The starting design is a 68-residue minibinder that lays two helices against a largely helical face of its target, the allosteric (dimerisation) domain-containing protein of 2-isopropylmalate synthase LeuA from a Candidatus Woesearchaeota archaeon. No design here has been made or assayed, so all structures and binding effects are predictions.

Target: MAEEGTMNEQNSVEESAGNIELGGKITLSGFSSVEPGKMVVVKKIIGNYVKKMEDRTENFESVIVHLKVVHNSEFEIQAKLAANGQSYNAGVTDFNLFFAISRAMDKIIGEI

Starting binder: MVTREEFRSFRENVGNLIAFAEDLVKRVERILAGERTPEAIQDVEDLLDVMGTILPMIESFVEKLRRQ

Modelled complex:
């Protein structure tokens, strides 16, 4: 259910309640509180990982990355890759947003 | 004039750059130890790409200091 983001709400602006569609079937949810400067880095990291996922799967379908701030200062990332009719999921919590994303994406890549 | 918030952001950007650079060295060490594959090389290039996205933010802060 959480993987079914609502990007079709035609929300093209980063909003606290909305999903962000990056193109190429990539959806970010829960990133509304992230500073614009940090979002530039987030998008770069995710884009590089998705390119690797596309290269390592025959039937790439979608990627969803969900961010939740927990324990007042930790970033919980839940990432899902849909490819080859399968779903690959990983969750990581880290004090550093970029490492939480990178480690979650690394786990997914290790499952392909 | 720079603000406390701008300095905090600068410190975070520098800290992230340092952490990525440490990861970069580890990845290169593994390649030199025999894990040289096209995938390992691409991972290094992607890491450099991310670091290159952070560096201009650091430079922007330093330029603001120059103008004070």
């Amino acid at each position: 259910m959480a993987e079914e983001g609502t990007m079709n709400e035609q929300n093209s602006v980063e909003e606290s309640a909305g999903n962000i569609e990056l193109g190429g079937k990539i959806t970010l949810s829960g990133f509304s509180s992230v500073e614009p400067g940090k979002m530039v880095v987030v998008k770069k990291i995710i884009g590089n990982y998705v390119k690797k996922m596309e290269d390592r799967t025959e039937n790439f379908e979608s990627v969803i990355v969900h961010l939740k701030v927990v324990h007042n200062s930790e970033f919980e990332i839940q990432a899902k890759l849909a490819a080859n009719g399968q779903s690959y999921n990983a969750g990581v919590t880290d004090f550093n947003l970029f490492f939480a994303i990178s480690r979650a994406m690394d786990k997914i890549i290790g499952e392909i | 004039m720079v603000t406390r918030e701008e300095f905090r952001s600068f410190r975070e950007n520098v800290g992230n750059l340092i952490a990525f650079a440490e990861d970069l060295v580890k990845r290169v060490e593994r390649i030199l130890a025999g894990e040289r594959t096209p995938e390992a090389i691409q991972d290094v290039e992607d890491l450099l790409d991310v670091m290159g996205t952070i560096l201009p933010m650091i430079e922007s802060f330093v330029e603001k200091l120059r103008r004070q």

On the binder's first helix, A19 and F20 rest against target F99, while F20 and N16 touch target F98. N16 also hydrogen-bonds to the target's loop residue N96, and E12 pairs with target K38. On the second helix, V50, T53, I54 and M57 cover a nonpolar strip formed by target G37, V40, V41 and I45. Beside it, binder D43 and D46 form salt bridges to target K52, and D49 engages target K44 and N48. Each step edits the parent, the best design so far.

## Step 1: A19I, R27N, D49S

Together, A19I, R27N and D49S bring a large predicted loss. The variant has no reliable pose, so only the old contacts offer clues. Serine cannot keep D49's salt bridge to target K44, and isoleucine may crowd target F99 where alanine fits. R27 has no lasting contact to lose. The parent stays.

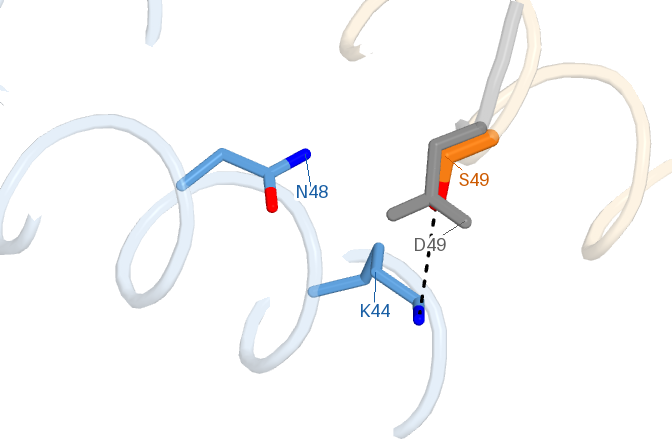
D49S near target K44 and N48, with the old side chain gray, the new one orange and target residues blue. In every panel, a dashed line is a polar contact in that particular model; some don't hold up in repeat predictions, and the text doesn't count them.

## Step 2: E12D, D46E, D49K

With E12D, D46E and D49K, the design is far less likely to bind, by the model, and is set aside. No clear pose emerges. Two edits alter the reach of acids paired with target K38 and K52. The third puts a positive charge opposite target K44, plausibly turning attraction into repulsion.

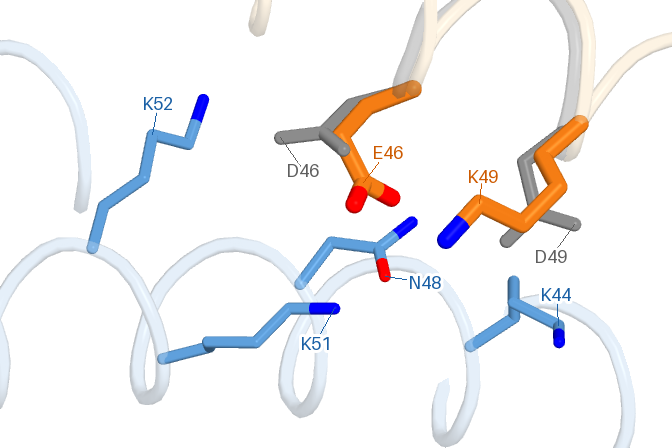
D46E and D49K overlaid on the parent's pose, with target K44, N48, K51 and K52.

## Step 3: R27K, M57L, S60E

The combination of R27K, M57L and S60E is predicted to be neutral. L57 keeps methionine's contact with target G37 but gives up V40 and V41, while binder T53 gains a contact with target K44. Positions 27 and 60 remain unengaged. The parent is retained.

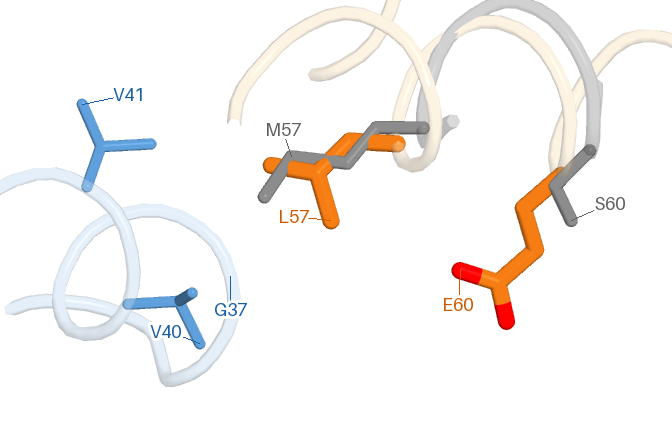
M57L and S60E with target G37, V40 and V41.

## Step 4: D49M

D49M alone sends computed binding sharply down, and no dependable pose remains. Aspartate lies against target K44, balances its charge and hydrogen-bonds to target N48. Methionine offers bulk but no carboxylate, which suggests that this site depends on polar pairing. D49 stays.

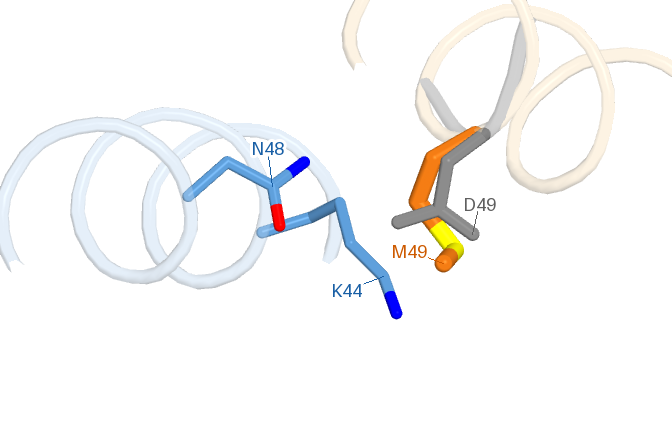
D49M overlaid on the parent's pose, with target K44 and N48.

## Step 5: R4E

R4E leaves computed binding about level. Neither side chain holds a contact with the target, which probably explains why a full charge reversal matters so little. The edit is not kept.

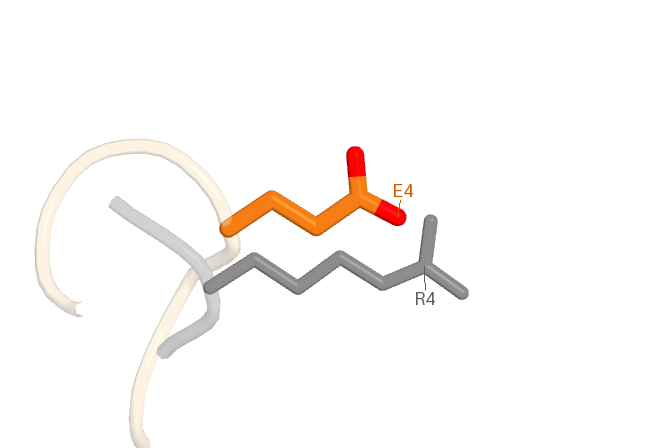
R4E, with no target residue close enough to be drawn.

## Step 6: F20Q, R27K, T53V

F20Q, R27K and T53V are jointly computed to be highly unfavorable and are dropped. The model cannot place this variant with confidence. Glutamine removes the ring that meets target F98 and F99, a likely cost on an aromatic patch. Valine also takes away T53's hydroxyl beside target V40 and V41, so the blame cannot be divided.

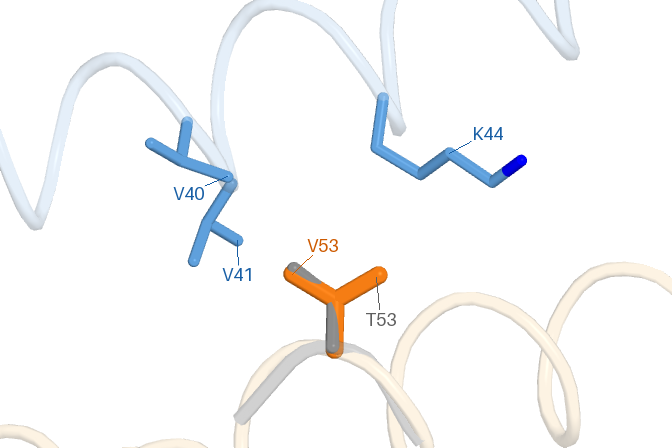
T53V with target V40, V41 and K44.

## Step 7: N16S, E39R, D43T

N16S, E39R and D43T produce no appreciable predicted gain or loss. Serine preserves both the hydrogen bond to target N96 and the contact with F98. R39 meets the like-charged target R56, and T43 only grazes target K52, replacing a salt bridge. Elsewhere, binder N13 gains a hydrogen bond to target K38, while D49 loses its bond to target N48. These shifts may offset one another. The parent stands.

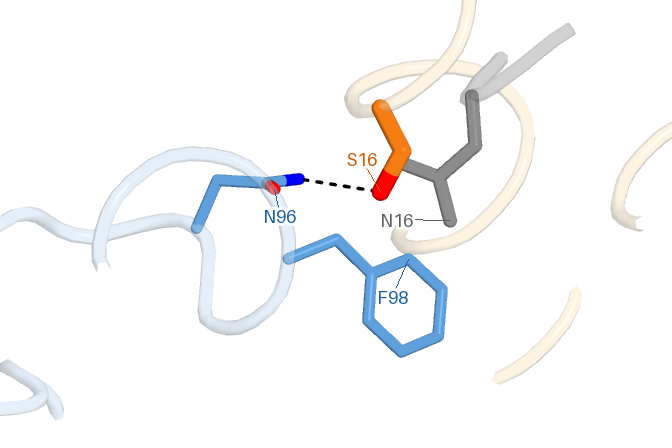
N16S with target N96 and F98.

## Step 8: L47I

L47I is predicted to be beneficial and enters the new parent. Neither residue steadily touches the target, so direct contact does not explain the gain. Binder R27 now pairs with target D106, and M57 leaves target G37. The branched side chain may adjust how the binder's helices sit together.

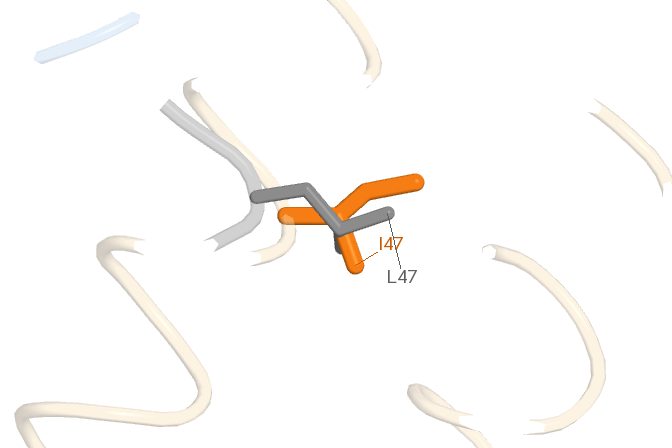
L47I, with no target residue near enough to appear.

## Step 9: N13D, F20Y, M57L

Computed binding goes up with N13D, F20Y and M57L, and all three are carried forward. Position 13, previously unengaged, now forms a salt bridge with target K38. Binder S9 gains hydrogen bonds to target K38 and E35, although R27 loses its pairing with target D106. Y20 retains the aromatic contacts with target F98 and F99, and L57 trades target V40 and V41 for G37. The richer network around K38 is a plausible cause, but no edit is isolated.

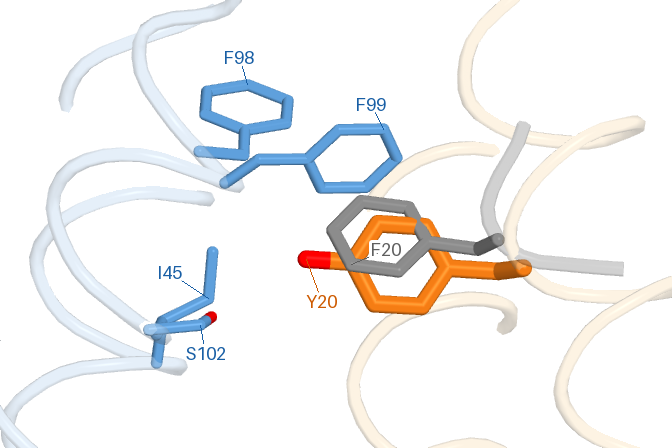
F20Y with target I45, F98, F99 and S102.

## Step 10: D46L, T53W, I54W

The set D46L, T53W and I54W is predicted to be strongly deleterious, leaving the parent in place. No convincing pose is found. T53 and I54 already lie against target V41, so two tryptophans may be more than the space can hold. Leucine also forfeits D46's salt bridge to target K52.

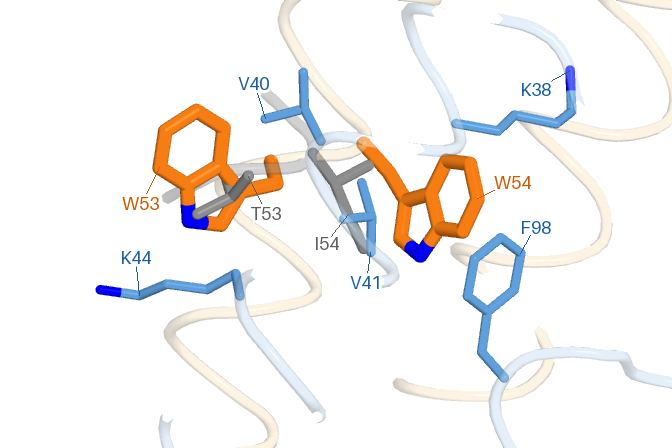
T53W and I54W with target K38, V40, V41, K44 and F98.

## Step 11: E12F, N16P, I54V

A large predicted loss follows E12F, N16P and I54V, so none is kept. F12 makes a backbone hydrogen bond to target N96 but gives up the salt bridge to K38. P16 touches target N96, F98 and F99 without asparagine's hydrogen bond, and proline may distort the helix. V54 still meets target V41. Binder Y20 loses target F98, and D46 its pairing with target K52. The new contacts apparently cannot replace the old ones.

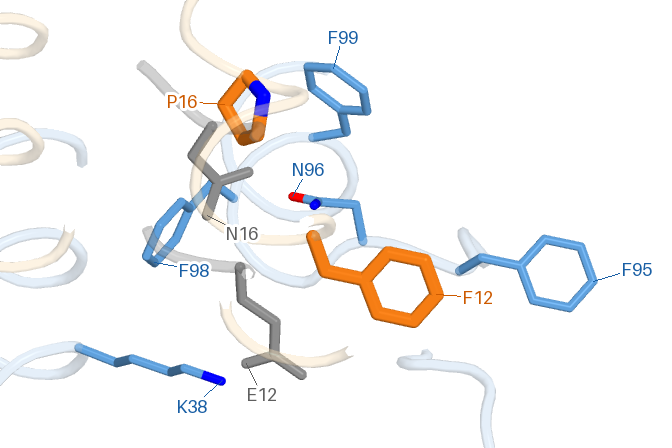
N16P and E12F with target K38, F95, N96, F98 and F99.

## Step 12: N16L, D49K, L57Q

N16L, D49K and L57Q make the design much less likely to bind, by the model, and are discarded. The pose is unresolved. Leucine cannot reproduce N16's hydrogen bond to target N96, and glutamine brings a polar group toward target G37. Losing D49's pairing with target K44 could be enough by itself, judging from step 4.

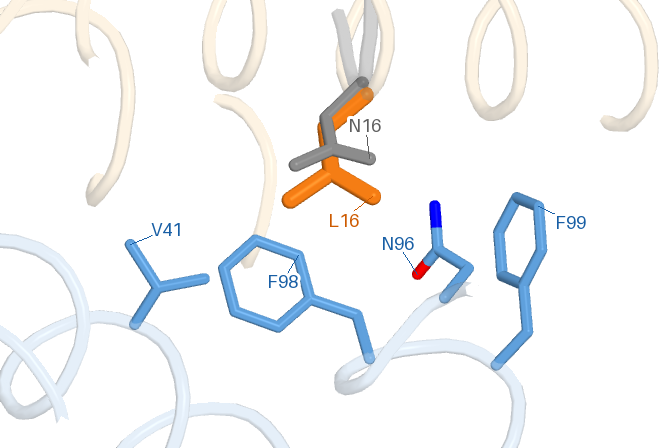
N16L overlaid on the parent's pose, with target V41, N96, F98 and F99.

## Step 13: E12D, D13R, E39I

Computed binding falls steeply with E12D, D13R and E39I, and the parent is unchanged. There is no trustworthy pose, but both acids serving target K38 are altered: one is shortened and the other turns positive. That seems more consequential than replacing E39, which only brushes target R56.

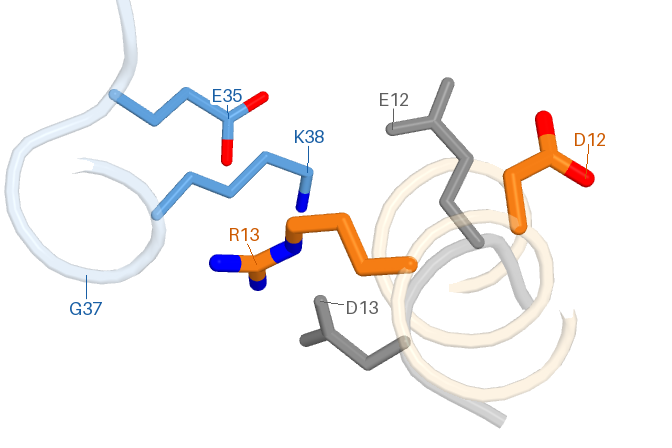
D13R and E12D overlaid on the parent's pose, with target E35, G37 and K38.

## Step 14: S9D, E12D, Y20G

Combining S9D, E12D and Y20G is computed to be very unfavorable, and the variant, which has no settled pose, is dropped. D9 would put an acid beside target E35 where serine makes a hydrogen bond, and D12 has less reach toward target K38. Glycine strips away the ring covering target F98 and F99. Any of these could contribute.

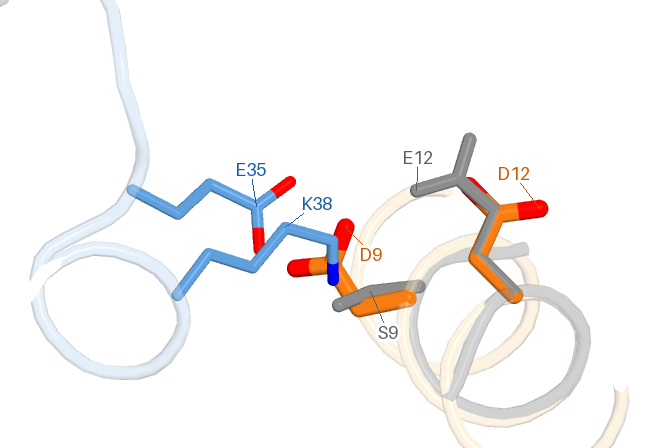
S9D and E12D overlaid on the parent's pose, with target E35 and K38.

## Step 15: D23V, R27K, P56G

D23V, R27K and P56G yield a predicted gain and together define the new parent. Where aspartate has no lasting contact, V23 rests on target F99, extending the nonpolar surface offered by A19 and Y20. That may account for the gain. Positions 27 and 56 remain out of contact, though removing a proline from the second helix could help indirectly.

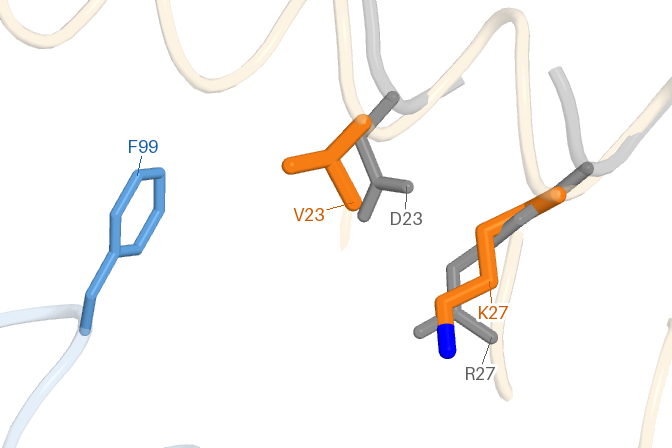
D23V and R27K with target F99.

## Step 16: N16L, Y20F, V23M

With N16L, Y20F and V23M, computed binding goes far down and the pose becomes uncertain. Phenylalanine at position 20 is compatible with the starting pose, so suspicion falls more on the other edits. L16 lacks a side-chain hydrogen bond for target N96, and M23 may be too long beside target F99. The parent stays.

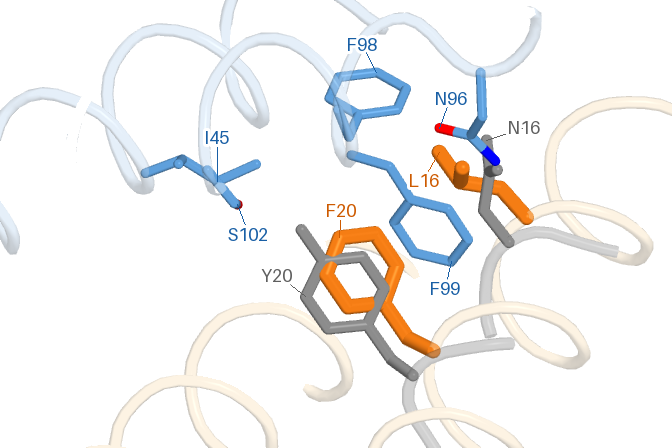
Y20F and N16L overlaid on the parent's pose, with target I45, N96, F98, F99 and S102.

## The resulting design and its target

The best design is that of step 15, carrying N13D, F20Y, D23V, R27K, L47I, P56G and M57L. Its interface is modelled with confidence, and it is far more likely to bind than the start, by the model.

Final binder: MVTREEFRSFREDVGNLIAYAEVLVKKVERILAGERTPEAIQDVEDILDVMGTILGLIESFVEKLRRQ

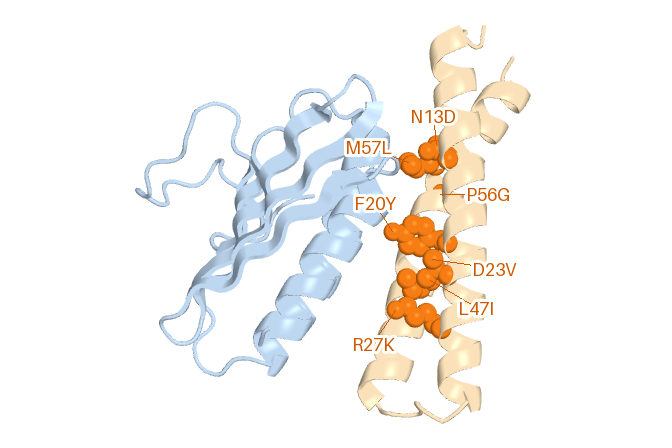
The final complex, with the target pale blue, the binder pale orange and side chains that differ from the start as orange spheres.

The predictions favor a nonpolar center bordered by acids that meet the target's lysines. The clearest requirement is binder D49 opposite target K44 and N48, since even its lone replacement brings a large predicted loss. Binder E12 and D13 pair with target K38, supported by S9, while R8 pairs with target E35. D43's salt bridge to target K52 seems more expendable.

Around target F98 and F99, the favored arrangement is an aromatic ring at binder position 20, compact nonpolar residues at 19 and 23, and a small hydrogen-bonding residue, asparagine or serine, at 16 for target N96. Moderate side chains at binder positions 50, 53, 54 and 57 cover the target strip from G37 to I45. Isoleucine at 47 helps without steady contact.

The predictions argue against losing the acid at 49. More tentatively, because these edits come in groups, they discourage positive charge facing target K38, shortening or replacing E12, leucine or proline at 16, removing the ring at 20, and tryptophans at 53 and 54.